Mutating a minibinder against a bacterial pleckstrin homology domain protein

The target was a bacterial protein containing a pleckstrin homology domain, from the Terrabacteria group. The site combined an exposed strand with a neighboring lysine-rich helix.

Target sequence: MAYIKFKELSKYFDFKLQVKPEELPSYVEEYVEDCEEILIGYKNSKDYVVFTDKKMILFDRDTLAVYYKKIHIFPYRSISSSAINFKPGKVELLFSFDSGYQLHINFVDMNHEKKEVIKQVYKMMMKTTI

Starting minibinder, 76 residues: EEEARERFLELLEENFPHYAEEFDESFSNGNSFVFVAYLDYDELDALLDLIFDEFDDDDYDFFIFFDRDNRVIVIV

The predicted pose of the binder on its target:
């Protein structure tokens, strides 16, 4: 049997600053449906991740140029498997999607209360997926 | 590590006694342990809370995996 080597589809993100829905950049609303609710966001120096009741949106950019951003949209229903890992000061989320894309998100500088928020977001994601 | 395994088994015995019996039969491969079960959402919700409350400050790689078939795999 011939061994098929698949191209690895993966990306890693580190986030440390929690961003309330009202504090997110106004362009985020362009990617959210009218009946969809933004729950919470996180940022680092250049990137945002936004969690809604239906999907996760990654604003993947290394500049502040408003009109030129990579935007990844992951409906929770497209998650084929996921993992969560709680560590001191950190929470890790891992996802595999139907497309074969893999995503690794680290939340750093996390106290117990901030980890609790991520745990609740993860539970909601799994409730929608399951 | 043996300490993490014993602590996890105690959580299972107190909260999911049926799964605790199955865990004693679920064996580690090498230096970690693996727990496999099919959980409904309410059981998943409870298990996540228990693991968070017990292990969130410990430096273990306590991966809790879920897939669409409601299969939960805990790998430490």

The binder's second strand paired with the target strand around S82 and I84, while its third helix lay along the target helix from H112 to K127. Below, residues numbered 77 or higher are the target's, and the rest are the binder's unless marked otherwise. All structures and changes in binding came from computation, not measurement. Each variant was built on the best design so far and compared with it.

The first variant combined D45T and F65I. Helix residue D45 had formed a salt bridge with target K123, and strand residue F65 had rested on A83. Predicted binding was about the same, and neither mutation was kept. T45 touched K123 without the bridge, while I65 held A83 and reached the target's I4 and F6. The bridge may have been dispensable, or offset by new packing.

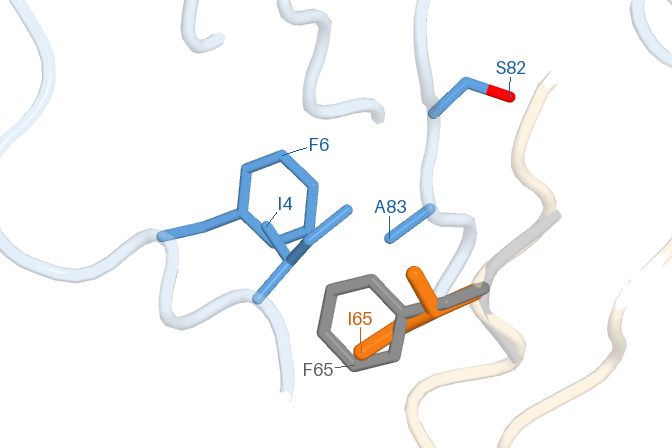
F65I with target I4, F6, S82 and A83; in all close-ups the old side chain is gray, the new one orange and the target's residues blue. Each close-up shows one of several predicted models, with close polar atoms joined by dashes; the text follows the consensus of the predictions, so the two can differ.

F52T came with N70I. From the helix, F52 had packed against target F86, H112, K115, E116 and K119, while N70, in the third strand, had grazed I130. The calculation disfavored the pair. I70 packed on I130, but T52 reached only F86 and K119, and D56 lost its bonds to H112 and K115. Threonine was probably too small to replace the ring.

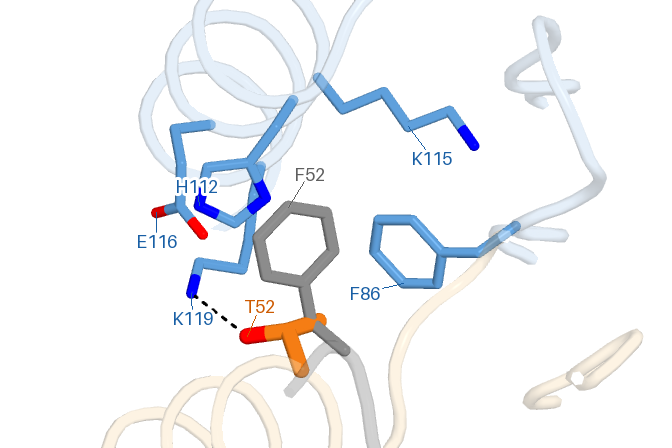
F52T with target F86, H112, K115, E116 and K119.

L44D and L48K replaced two helix leucines, the first lying against target M126 and the second against Y122 and K123. This variant was predicted to bind far worse. The binder shifted, D44 had no steady contact, and K48 moved to M126. Placing charges against a largely nonpolar patch was the likely cost.

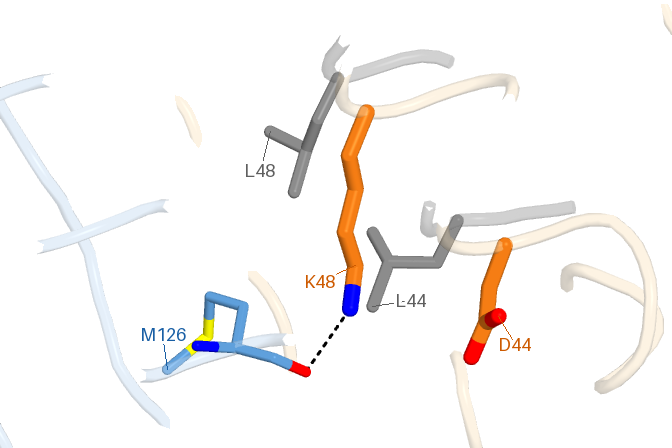
L48K and L44D near target M126, with the two binder poses superimposed.

Next were Y41W and F55Y, both in the helix. Y41 had hydrogen-bonded to the backbone of target K123 and packed on M126 and K127, whereas F55 had no steady partner. Predicted binding was worse. W41 packed on all three residues without the hydrogen bond, and Y55 only brushed F86. The bulkier ring may have fitted less well, though the contacts did not settle the cause.

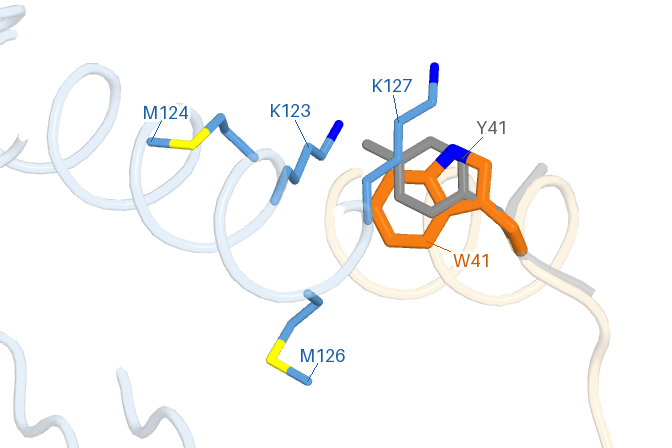
Y41W with target K123, M124, M126 and K127.

Y41F was joined by the strand mutations F62G and F65L. Y41 had sat by target K123, M126 and K127, F62 had made a backbone hydrogen bond to N85, and F65 had touched A83. The calculation strongly disfavored this variant. F41 traded its hydrogen bond for contact with I130 and L65 stayed on A83, but G62 hardly met the target and I64 stopped packing on I84. A flexible glycine plausibly loosened the paired strand.

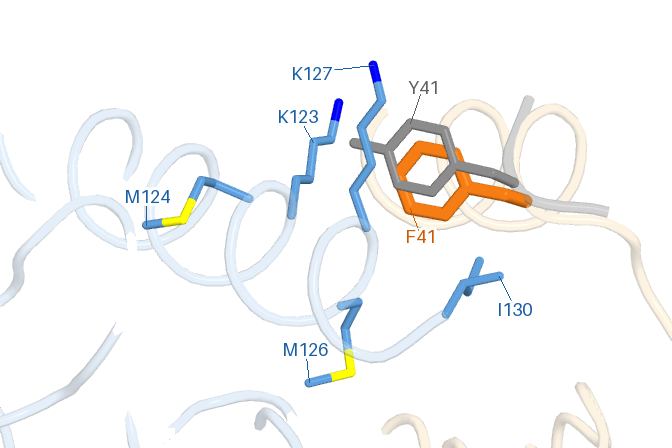
Y41F with target K123, M124, M126, K127 and I130.

D49E and D59E lengthened two acidic side chains. Helix residue D49 had bridged to target K119 and K123, and loop residue D59 had skimmed P88. The pair was predicted to bind worse. E49 kept both bridges and hydrogen-bonded to Q120, yet lay near the like-charged E116, and E59 had no steady contact. D56 also lost its bonds to H112 and K115, which may have outweighed the gain.

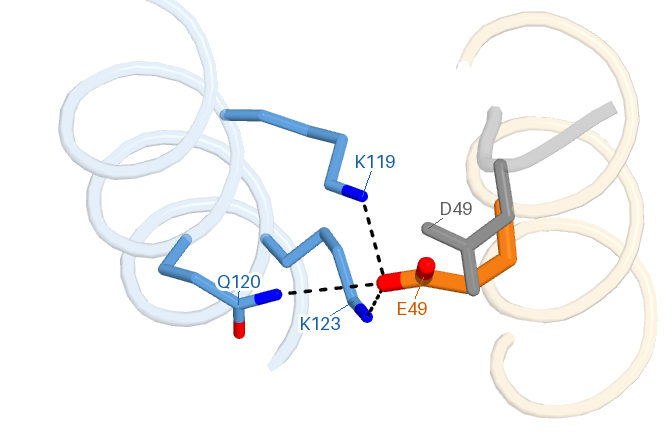
D49E with target K119, Q120 and K123.

Another variant paired D61E with F66A. Loop residue D61 had scarcely reached target N85 and K87, while strand residue F66 had paired with the S82 backbone and packed on M126. The calculation favored it, making it the best design so far. E61 packed on N85 and K87 and hydrogen-bonded to N85, and A66 kept the backbone pairing. Longer reach at 61, less crowding at 66, or both could have helped.

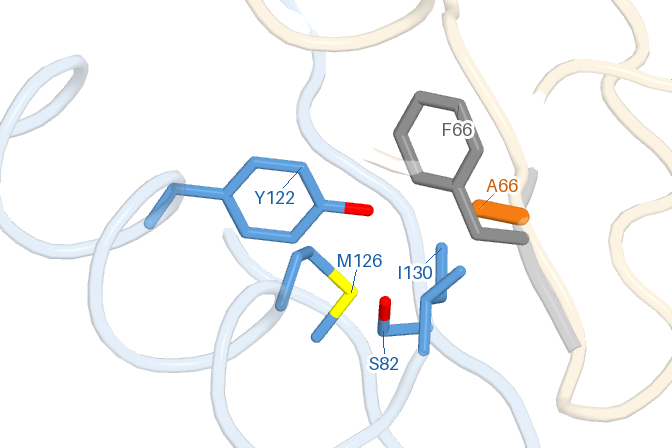
F66A with target S82, Y122, M126 and I130.

I64Y, A66Y and R68F put three rings along the strand and the following loop. I64 and A66 had paired with target I84 and S82, with I64 also packing on I84 and F86. R68 had bonded to the backbones of R77, I79 and S80 and formed a salt bridge with D98. Binding was predicted to be far worse. The binder moved, the tyrosines lay on Y122 and M126 without strand pairing, and F68 had no steady contact. Both added bulk and the loss of arginine's polar network probably hurt.

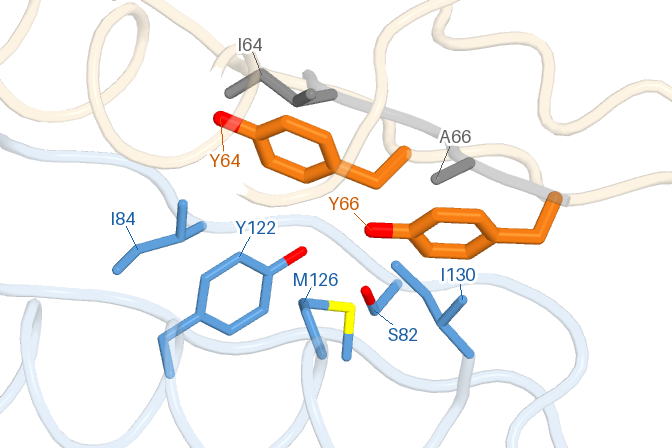
I64Y and A66Y with target S82, I84, Y122, M126 and I130, with the two binder poses superimposed.

D57E and D59G altered the end of the helix and the loop after it. D57 had contacted target K115, and D59 had no steady partner. This variant was predicted to bind better, and both mutations were carried forward. E57 packed on H112, G59 grazed P88, and D56 and F62 gained packing on K115 and F86, respectively. Glycine may have eased the turn into the strand, although it was not tested alone.

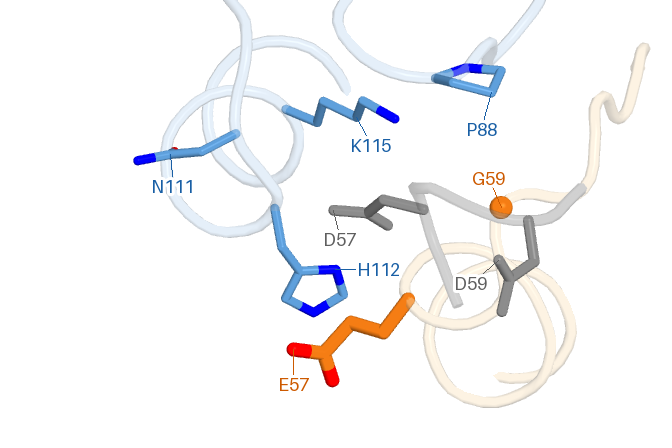
D57E and D59G with target P88, N111, H112 and K115.

F52H and I64R changed the helix ring spanning target F86 and H112 to K119, and the strand residue resting on I84 and F86. The calculation disfavored them by a wide margin. H52 retained only F86 and K119. The strand slipped by two residues, so that R64 paired with S82 and F62 with I84. These more polar side chains apparently could not hold the original alignment.

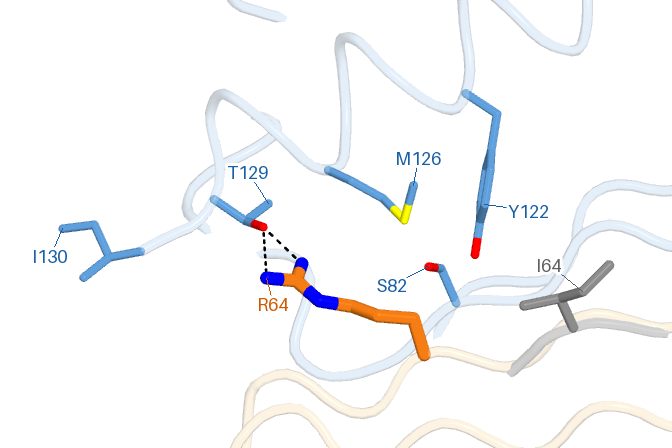
I64R with target S82, Y122, M126, T129 and I130, with the two binder poses superimposed.

Y41F returned, this time with F65Y. Y41 had hydrogen-bonded to target K123 and packed there and on M126 and K127, while F65 had covered S81 and A83. The calculation showed no clear preference, so neither was adopted. F41 kept the packing and added I130, and Y65 matched F65's contacts. The hydroxyl at 41 thus seemed optional, pointing toward F62G in the earlier triple mutation.

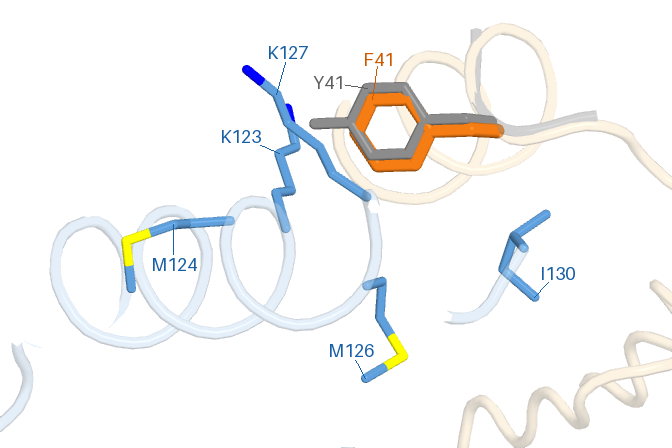
Y41F with target K123, M124, M126, K127 and I130.

D40L was tried with D56E. Loop residue D40 had brushed target I130, and helix residue D56 had a hydrogen bond to H112 and a salt bridge to K115. Predicted binding hardly moved, and the best design so far stood. L40 found no steady partner, while E56 preserved both bonds, suggesting that either acid could serve.

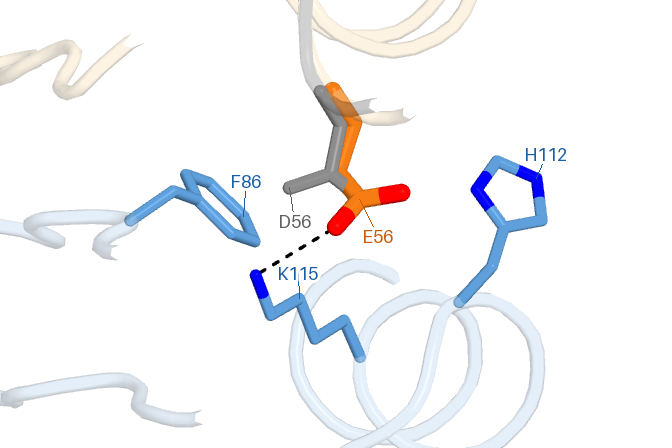
D56E with target F86, H112 and K115.

D45N and F62L followed. D45 had bridged to target K123, and F62 had both paired with and packed on F86. The variant was predicted to bind about as well and was not kept. N45 touched K123 without a bridge, and L62 did everything F62 had done. Charge at 45 again looked optional, as did an aromatic ring at 62.

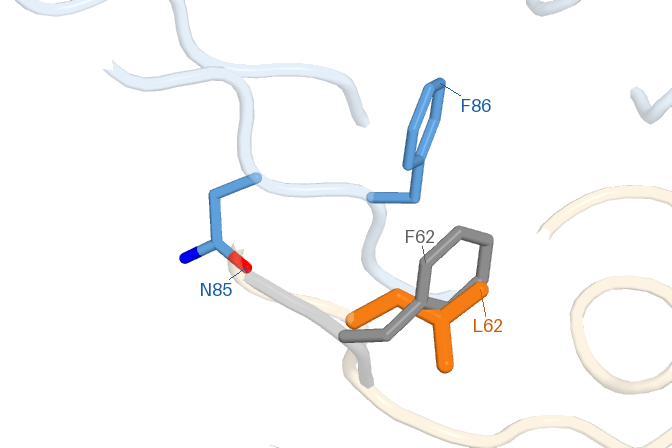
F62L with target N85 and F86.

Y41Q, F52E and R68S altered three separate contacts: Y41 on target K123, M126 and K127, F52 between F86 and the target helix, and R68 around R77 to S80 and D98. Predicted binding was far worse. No reliable binding arrangement emerged, so new contacts could not be read. Losing three extensive contacts together was probably too much.

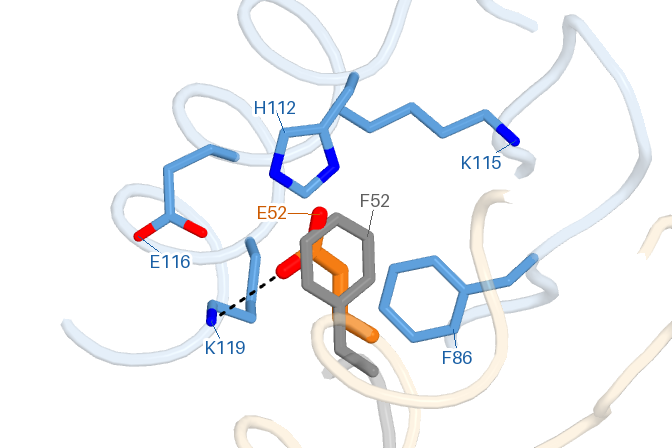
F52E with target F86, H112, K115, E116 and K119.

L39K and G59A involved peripheral residues. L39, in the first strand, had only grazed target I130, and G59 had done the same to P88. The calculation strongly disfavored the pair. Neither new residue made a steady contact, and D45 and L48 lost packing on K123 and Y122, respectively. Direct contacts explained little, so a disturbed binder core or turn was a possibility.

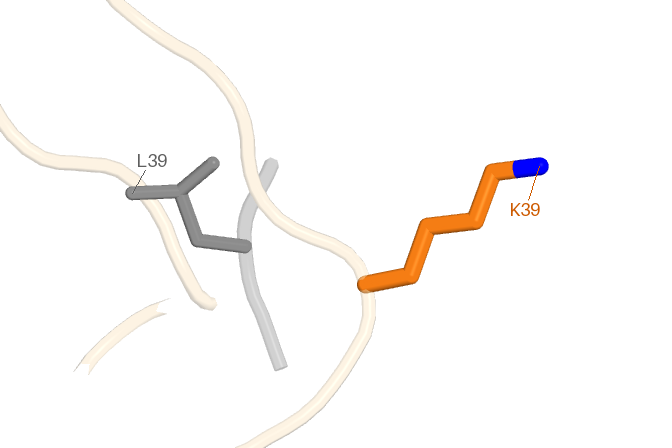
L39K with the two binder poses superimposed and no target residue near enough to draw.

E2K, L44F and F63E were made together. E2, near the binder's N-terminus, had no steady contact, L44 had touched target M126, and strand residue F63 had lain on A83 and N85. The calculation favored this variant, and all three were kept. F44 spread across Y122, M126 and I130, while E63 retained its packing and hydrogen-bonded to N85 in place of E61. K2 made no steady contact. Fuller coverage of the nonpolar patch was a plausible reason, though no mutation was isolated.

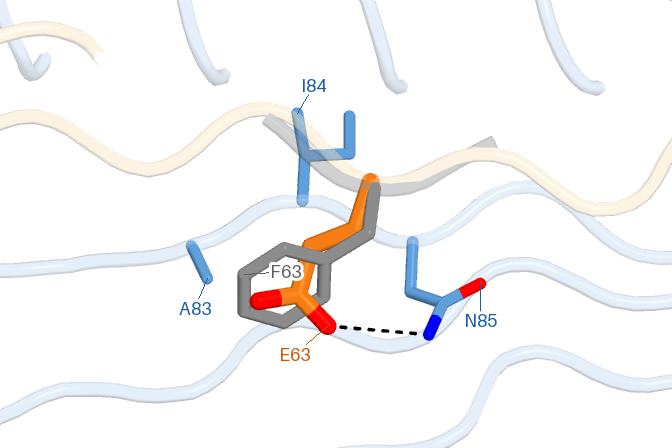
F63E with target A83, I84 and N85.

E57D, Y60D and A66K spanned helix, loop and strand. E57 had packed on target H112, Y60 had lightly touched F86, K87 and P88, and A66 had paired with S82 and packed on I130. This variant was predicted to bind much worse. D57 lost steady contact, D60 only grazed F86, and K66 kept its backbone pairing, but neither it nor F44 packed on I130. Lysine may have crowded that nonpolar corner.

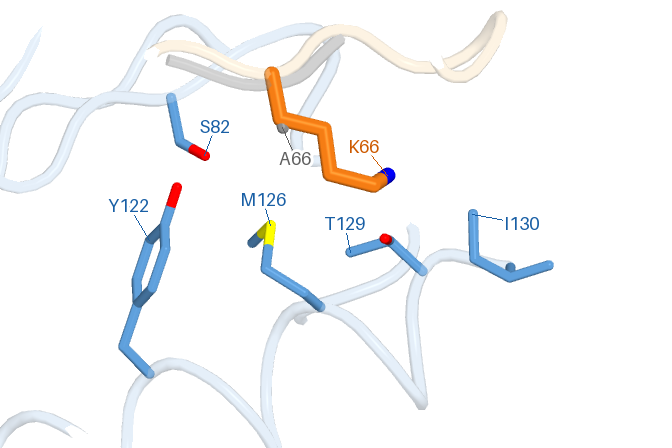
A66K with target S82, Y122, M126, T129 and I130.

The best design overall carried E2K, L44F, D57E, D59G, D61E, F63E and F66A. It was predicted to bind far better than the start, with a confidently modelled interface.

Final sequence: EKEARERFLELLEENFPHYAEEFDESFSNGNSFVFVAYLDYDEFDALLDLIFDEFDEDGYEFEIFADRDNRVIVIV

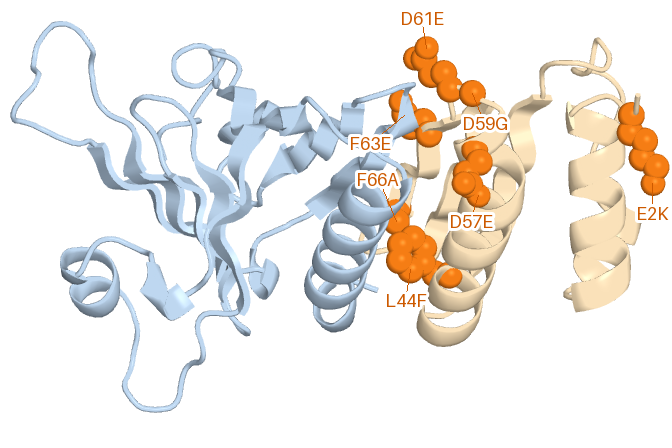
The final complex, with the target pale blue, the binder pale orange and side chains that differ from the start as orange spheres.

The predictions favored a binder strand pairing through 62, 64 and 66 with target F86, I84 and S82. The best designs had phenylalanine at 62 (leucine also served), isoleucine at 64 and a small alanine at 66, followed by R68 bonding to the target backbone and D98. On the helix, they favored tyrosine or phenylalanine at 41, phenylalanine at 44 and leucine at 48 over the stretch from Y122 to I130, with F52 between F86 and the target helix. Acids suited 49, 56, 57 and 61, facing the target's lysines and H112, and 63 beside N85, while glycine suited the turn at 59. Positions 45 and 65 were forgiving. Although mutations were only tested in groups, the predictions argued against charges at 39, 44 and 48, smaller or polar residues at 52, glycine at 62, bulky or charged residues at 64 and 66, and removing the arginine at 68.